# A nanobody interface on a Mycoplasma IscU-like protein

A tyrosine on the first helix of the target, an IscU-like domain protein from Mycoplasma, lay against two loops of the starting nanobody at once. Mutations in this binder were tried in succession, each variant being compared with the best so far, the working design. All structures and effects were computed, and none was confirmed by experiment. Numbering is sequential along each chain, without an antibody scheme.

Target sequence: MIYQDLIYKLAFLDKFSSLLEEKEDLNLVDFKSCQHYISFQCELNPLIEKIKLSCKGCILFRASSNAICLEIEGKSKEEALKITKKFLDMLDGKYERAEEISEKYLELFWKFQYSTTRKECLKSGAQEILNYLLSK

Starting nanobody: QVQLVESGGGLVQAGGTLKLSCAASGSISNIYPMAWYRQAPGKQRELVASIIKFGGIKYADSVKGRFTISKDNAENTLYLRMNSLKPEDTAVYYCKALEWIDGEDYYYWGQGTQVTVSS

Co-folded model of the target and the binder:
């Protein structure tokens, strides 16, 4: 299915990969655990550039973290905060229709707002990115 | 539920060739990633090679150029062709698969096959 294939492609996207991820395929090593790890860094000059993302975890965790990075690259800090918060708000059910989510890579995860366990995987990556952006 | 069974291990002289097979109990056409790991005595299990649906193939630096991973969906088998074997390749080799179904990650491991490379 094209929708499932796109999520899979996002999970294994290497565009933002850090040097640490080149040592191991993190999904293939962590076969027992709900242990999710994420490190997000970027430069603001004054727009977001040189994103470095290191993550390990399930398919949805990896996919959503890369999806947010695709949407915020090249944006101002203020717009990136809005985009990242929109993703969290979507998963919390604060939107009535998927058409309210104009960001194509965010809308991709619309249906997971209805899954308590999978929604938490998606939110943890987004929350770390949000926290990083707020600290800048 | 997918069961994975490795075969093709054995004793081989340094410089030799082996081909490992990982036979699956069901269809693997939608099972990605699939990978080979190995564990030498007293060492941690390490990734040897992996194949993912759209991102291609990855090898550990220590085997790059000598090992080839391939996936045959028609035969429901993952292969590892190992050329120019060295004593440090001696290990139990394991097959691993990830099946992603509707947002859930399902992991499968084989039981392993012993490869011994004598000098």
């Amino acid at each position: 299915m094209i929708y499932q294939d796109l999520i899979y492609k996002l999970a294994f996207l290497d565009k933002f990969s850090s040097l640490l991820e080149e040592k191991e395929d993190l999904n293939l090593v962590d076969f027992k655990s709900c242990q999710h790890y994420i490190s997000f860094q970027c430069e603001l000059n004054p727009l977001i550039e040189k994103i470095k993302l290191s993550c390990k975890g399930c398919i949805l965790f990896r996919a959503s973290s890369n999806a947010i990075c695709l949407e915020i690259e090249g944006k101002s800090k203020e717009e990136a905060l809005k985009i990242t918060k929109k993703f969290l708000d979507m998963l919390d059910g604060k939107y009535e229709r998927a058409e309210e989510i104009s960001e194509k890579y965010l809308e991709l995860f619309w249906k997971f707002q209805y899954s308590t366990t999978r929604k938490e995987c998606l939110k943890s990556g987004a929350q770390e990115i949000l926290n990083y952006l707020l600290s800048k | 539920q997918v069961q994975l069974v490795e075969s093709g291990g054995g004793l081989v002289q340094a410089g030799g060739t082996l081909k490992l097979s990982c036979a699956a109990s069901g269809s693997i056409s939608n099972i990605y990633p699939m990978a080979w790991y190995r564990q030498a005595p007293g060492k941690q299990r390490e990734l040897v090679a992996s194949i993912i649906k759209f991102g291609g193939i990855k090898y550990a630096d220590s085997v790059k150029g000598r090992f080839t991973i391939s996936k045959d969906n028609a035969e429901n088998t993952l292969y590892l062709r190992m050329n120019s074997l060295k004593p440090e390749d001696t290990a139990v080799y394991y097959c691993k698969a990830l099946e992603w179904i509707d947002g859930e990650d399902y992991y499968y491991w084989g039981q392993g096959t012993q490869v011994t490379v004598s000098s």

That tyrosine, target Y8, met binder Y32 and P33 in CDR1 and K53 and F54 in CDR2. The binder's CDR3 extended across target Q4, I7, C58, I59 and L60 to R118.

## CDR3 and the loops beside it

The first variant was Y32F+D105G. Binder Y32 had rested on target Y8, while D105 lay against target C58 and I59 and hydrogen-bonded to the I59 backbone. Predicted affinity fell sharply, and no reliable binding pose emerged. Glycine cannot supply that side-chain bond, although the lost tyrosine hydroxyl may also have mattered.

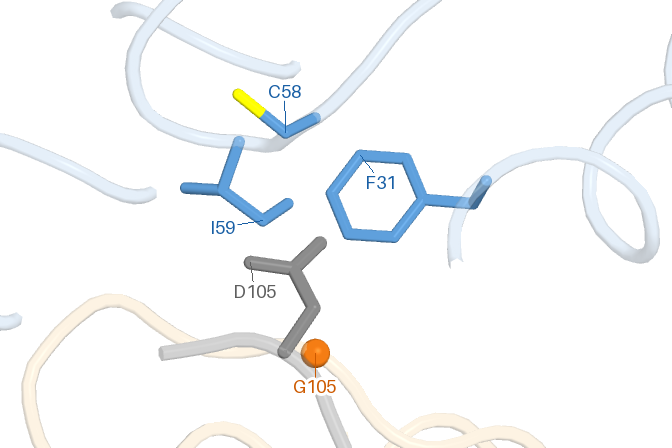
D105G near target F31, C58 and I59, with the old side chain gray, the new one orange and target residues blue. These views use one predicted model apiece and draw its polar contacts as dashes; a bond that most other predictions lack is treated as absent in the text.

D102Q altered a CDR3 residue whose backbone bonded to target R118. Predicted affinity hardly moved, and D102 was retained. Glutamine made the same bond, as might be expected of a main-chain interaction.

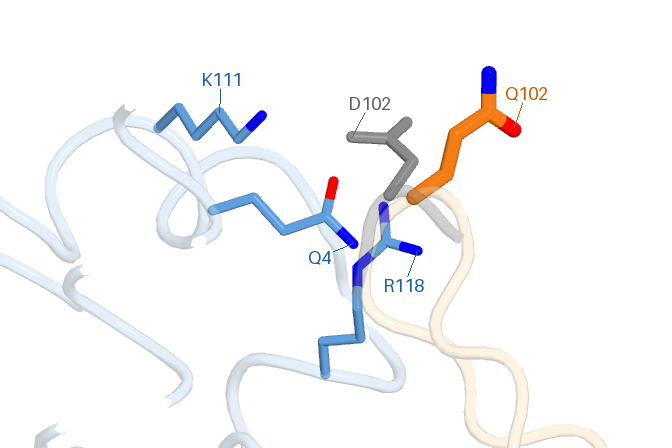
D102Q beside target Q4, K111 and R118.

In I52L+D105N, the mutations affected CDR2's contact with target F12 and CDR3's bond to target I59. Predicted affinity was lower, and the binder could not be placed with confidence. Either the altered branching at 52 or the missing charge at 105 could have been responsible.

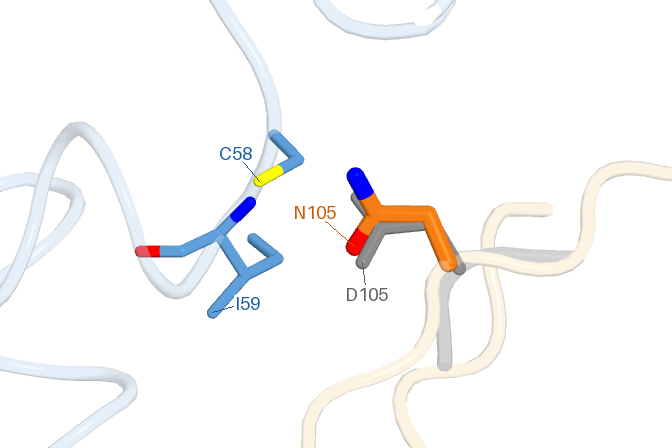
D105N with target C58 and I59.

G103Y replaced a CDR3 glycine that only grazed target L60 and R118. Predicted affinity rose, and this variant became the working design. The tyrosine nestled among target Q4, L60, K111, F112 and R118, probably covering a surface that glycine had left open. The pose shifted, bringing binder W100 onto target Y8, while binder P33, Y37 and K96 gave up interactions with target L28.

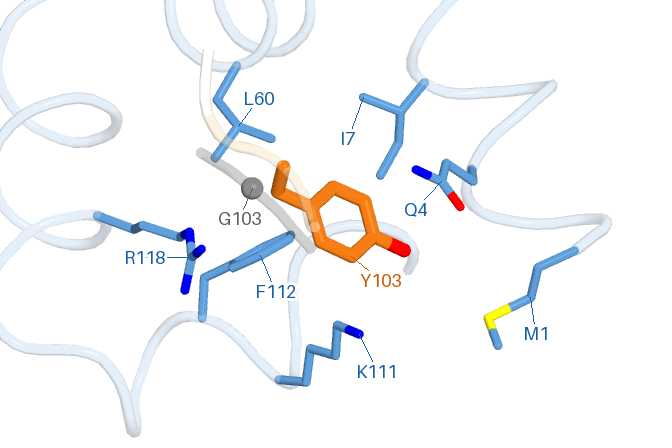
G103Y among target Q4, L60, K111, F112 and R118.

F54Y+E104D changed the CDR2 ring lying on target D5, Y8 and K9, along with the CDR3 acid paired with target R118. The result was a much lower predicted affinity. In a shifted pose, D104 kept the salt bridge but Y54 packed only against K9, suggesting that the added hydroxyl fitted poorly along the helix.

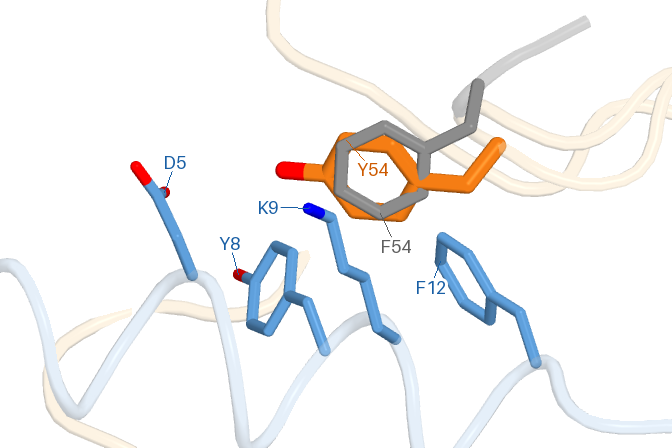
F54Y near target D5, Y8, K9 and F12, with the old binder overlaid on the new pose.

Next came P33G+D105F, at the CDR1 proline touching target F12 and the aspartate bonded to target I59. Predicted affinity fell. F105 reached target Y8, F12, F31 and I59, but the bond was gone, G33 made no lasting contact, and the repositioned binder lost its I52 contact with F12 and its K53 contacts with Y8. The new packing apparently did not repay these losses.

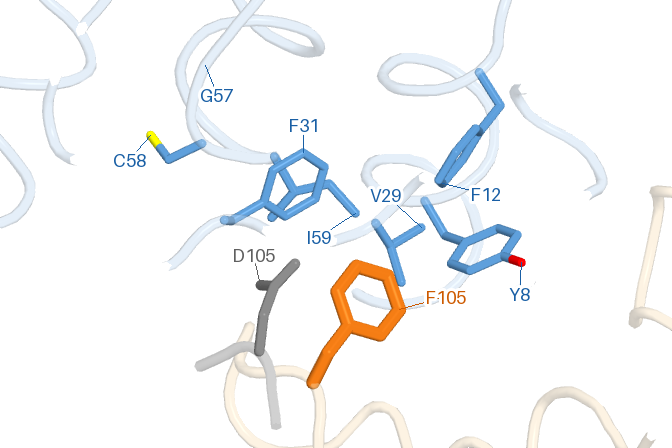
D105F among target Y8, F12, F31 and I59.

## The CDR3 tip and its flanks

Y103M exchanged the ring seated among target Q4, L60, K111, F112 and R118 for a flexible chain. Predicted affinity was lower with methionine. It touched target Y3, Q4, L60 and R118 but missed K111 and F112, perhaps because it lacked a broad, flat face.

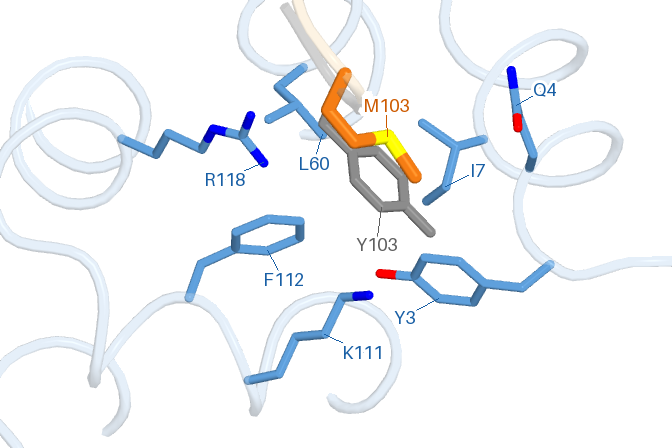
Y103M with target Y3, Q4, L60, K111, F112 and R118.

W100F+Y107H involved the tryptophan packed on target Q4, I7, Y8 and I59 and a tyrosine that then only brushed target G57 and C58. Predicted affinity stayed about level, so neither mutation was adopted. Despite a shift in pose, F100 retained the same partners and added a backbone bond to Q4, while H107 skimmed target V29. A smaller ring seemed sufficient at 100 in this pairing.

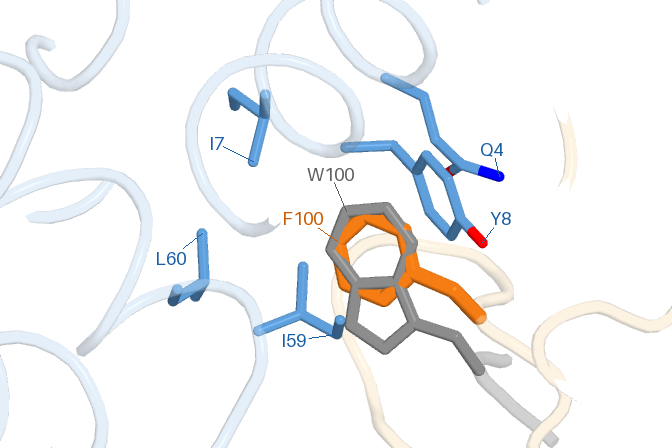
W100F against target Q4, I7, Y8 and I59.

Y103N+D105R removed both the ring beside target L60 and F112 and the acid at the target I59 backbone. A steep fall in predicted affinity followed, with no dependable pose. Asparagine offers little nonpolar surface and arginine reverses the charge, but their effects could not be separated.

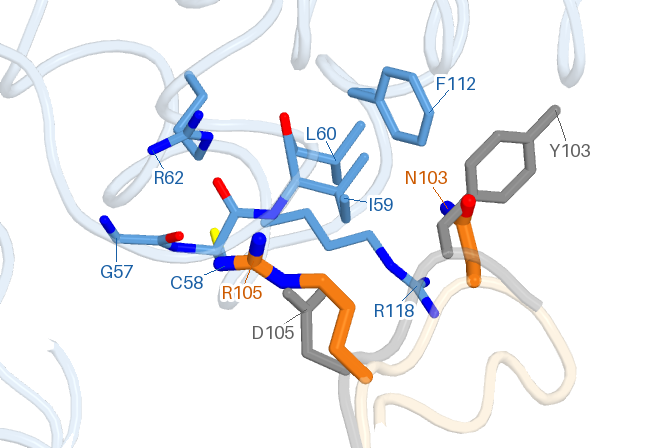
Y103N+D105R overlaid on the earlier design's pose, near target I59, L60, R62, F112 and R118.

W100Y+D105V modified the two residues that approached target I59, one by packing and the other also by hydrogen bonding. Predicted affinity was again far lower, and the complex remained uncertain. Valine cannot make the aspartate's bond, though the new hydroxyl at 100 may have contributed.

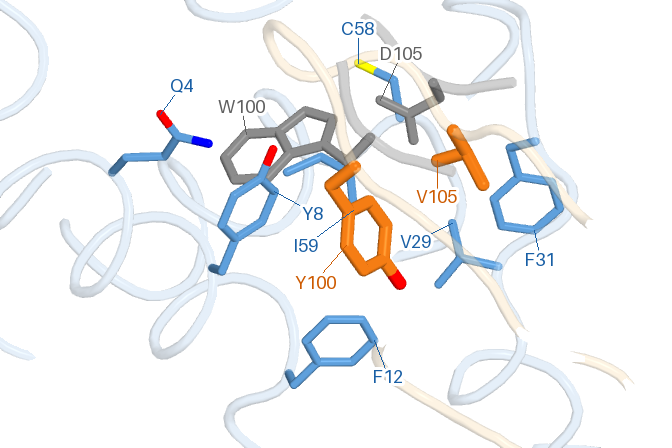
W100Y+D105V near target Q4, Y8, C58 and I59.

E104D, now alone, shortened the acid paired with target R118. Predicted affinity was essentially unchanged, and E104 stayed. The salt bridge survived, which pointed to F54Y as the likelier cause of the earlier loss with F54Y+E104D.

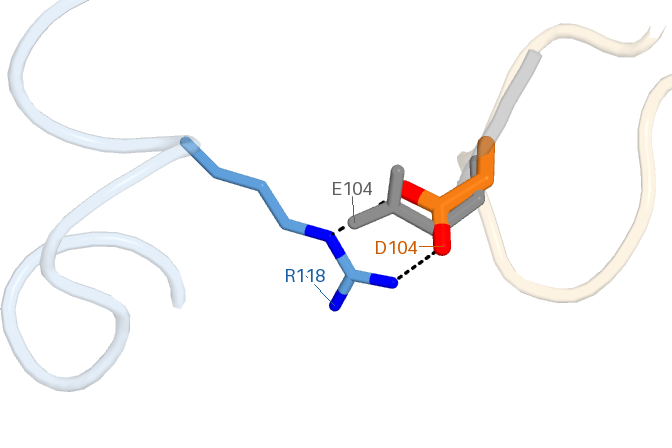
E104D opposite target R118.

## Nonpolar contacts across the site

Y103L placed a branched side chain where tyrosine had met target Q4, L60, K111, F112 and R118. Predicted affinity dropped heavily, and no convincing pose was found. Together with the methionine result, this implied that hydrophobicity alone was insufficient here.

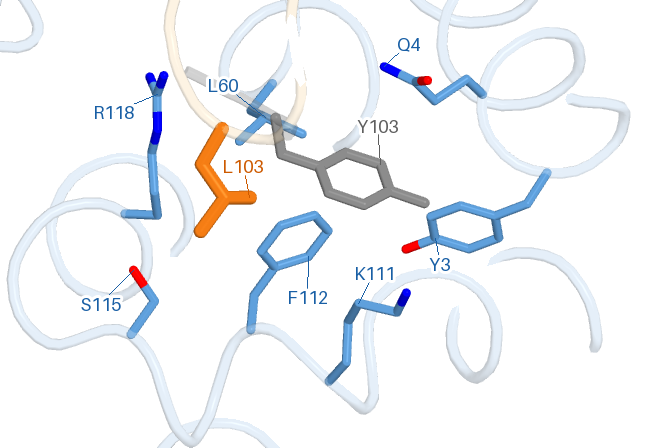
Y103L near target Q4, L60, K111, F112 and R118.

F54L took away the CDR2 ring spanning target D5, Y8 and K9. This lowered predicted affinity. Leucine held only K9, and as the pose moved, the backbone bond to target Y8 passed from binder K53 to Y32. Since tyrosine had lost the same packing partners, this stretch of helix appeared to suit an unsubstituted ring.

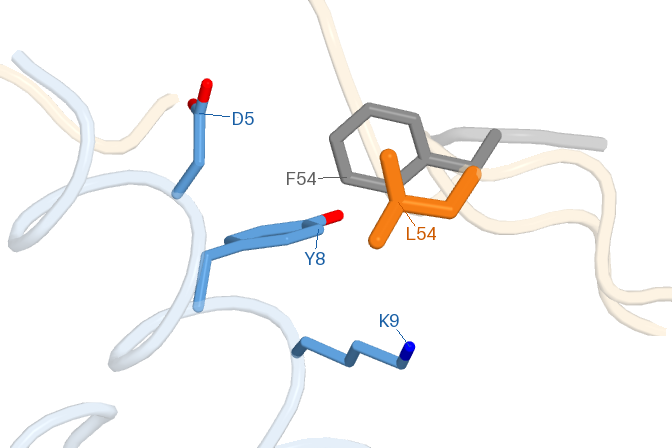
F54L alongside target D5, Y8 and K9.

L98E introduced an acid at the CDR3 leucine resting on target I59. Predicted affinity was much lower. Glutamate still touched I59, so the contacts alone did not explain the loss; the cost of burying a charge against a nonpolar side chain was a plausible cause.

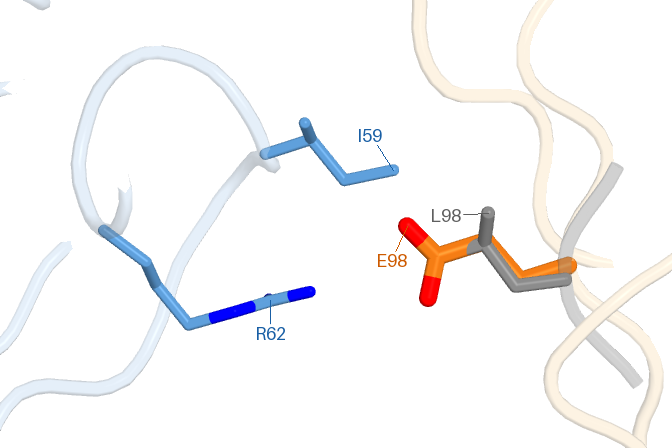
L98E near target I59 and R62.

Y103F removed just the hydroxyl from the ring lying among target Q4, L60, K111, F112 and R118. There was little change in predicted affinity, and tyrosine remained in place. Phenylalanine packed against target Y3, Q4, L60 and F112, indicating that the aromatic ring probably mattered more than its hydroxyl.

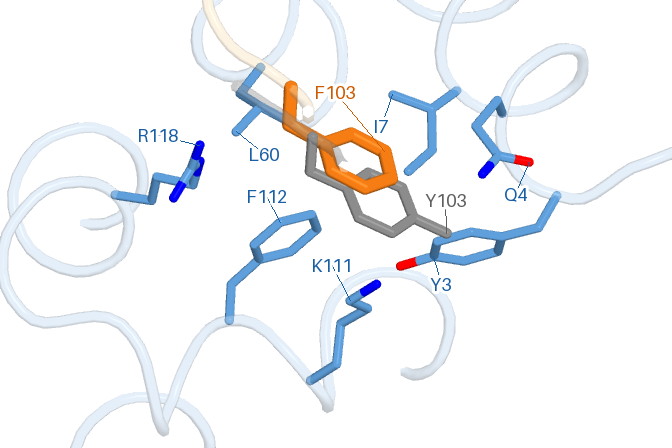
Y103F with target Y3, Q4, L60 and F112.

## Contacts with the target's loops

S50G+K96R combined a CDR2 serine that had no persistent target contact with a CDR3 lysine lightly touching target L26 and N27. Predicted affinity was higher, and both mutations entered the working design. The pose adjusted and R96 packed on target L28, while G50 still made no steady contact. Arginine's reach may have helped, or glycine may have let the binder settle differently; neither was tested alone.

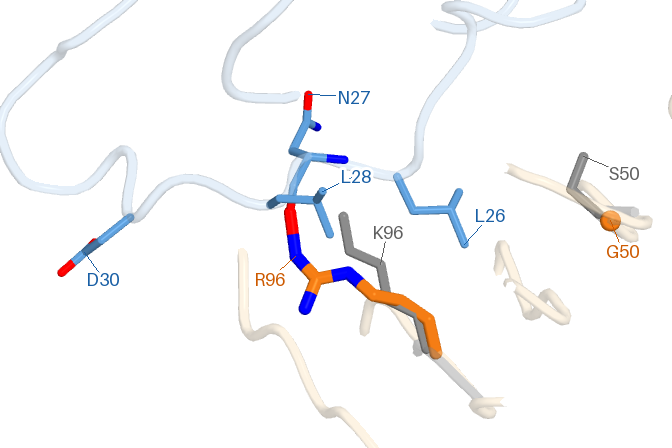
S50G+K96R near target L26, N27, L28 and D30.

D105E lengthened the acid that lay on target C58 and I59 and bonded to the I59 backbone. Predicted affinity fell. Those interactions all persisted, and binder W100 gained a backbone bond to target Q4, so the contacts offered no clear explanation. The extra methylene may have made the geometry less favorable.

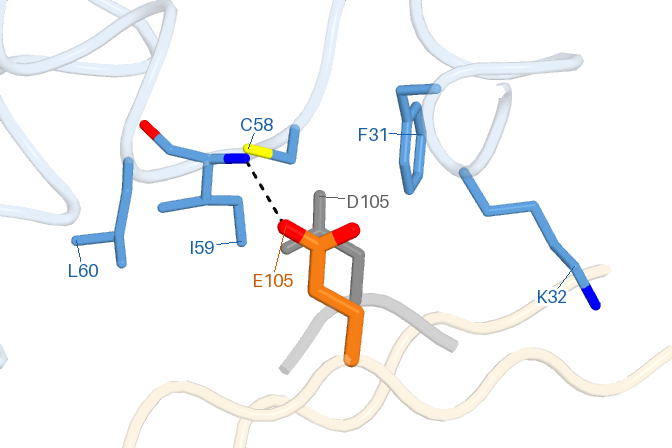
D105E beside target F31, C58, I59 and L60.

W100F+D105E paired that longer acid at target C58 and I59 with a smaller ring where tryptophan covered target Q4, I7, Y8 and I59. Here too, predicted affinity was lower than in the working design. Both positions kept their partners and binder F100, D102 and Y103 formed backbone bonds to Q4, while binder Y107 left target F31. The outcome was consistent with a penalty from D105E that phenylalanine did not offset.

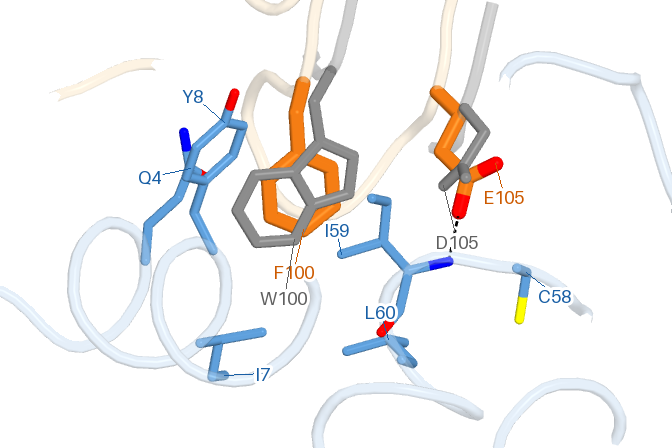
W100F+D105E with target Q4, I7, Y8, C58 and I59.

## The resulting interface

The best design carried S50G+K96R+G103Y. Its predicted affinity was far higher than that of the starting nanobody, and its interface was modelled with moderate confidence.

Final nanobody: QVQLVESGGGLVQAGGTLKLSCAASGSISNIYPMAWYRQAPGKQRELVAGIIKFGGIKYADSVKGRFTISKDNAENTLYLRMNSLKPEDTAVYYCRALEWIDYEDYYYWGQGTQVTVSS

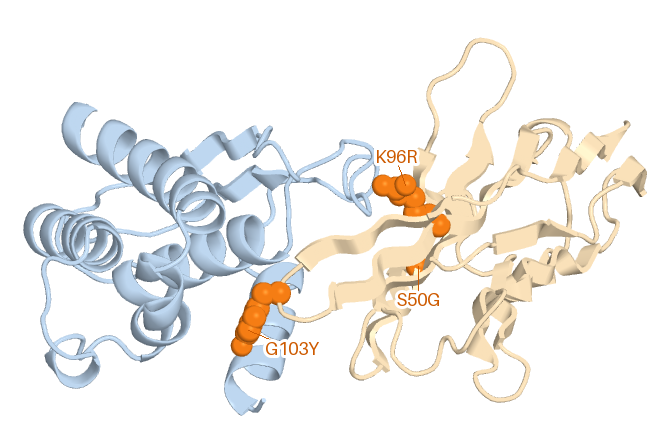
The final complex, with the target pale blue, the binder pale orange and side chains differing from the start shown as orange spheres.

The predictions favored aromatic side chains at three binder positions: tyrosine or phenylalanine at 103 against target Q4, L60 and F112; tryptophan, or possibly phenylalanine, at 100 over target Q4, I7, Y8 and I59; and phenylalanine at 54 along target D5, Y8 and K9. At target I59, they favored nonpolar L98 together with the short acid D105, which bonded to the backbone. Either acid served at 104 opposite target R118, position 102 tolerated glutamine, and R96 beside target L28 was supported only jointly with G50.

The changes to avoid, on these predictions, were a nonaromatic residue at 103, an acid at 98, and leucine or probably tyrosine at 54. Every variant replacing D105 also had lower predicted affinity, although only glutamate was examined in isolation.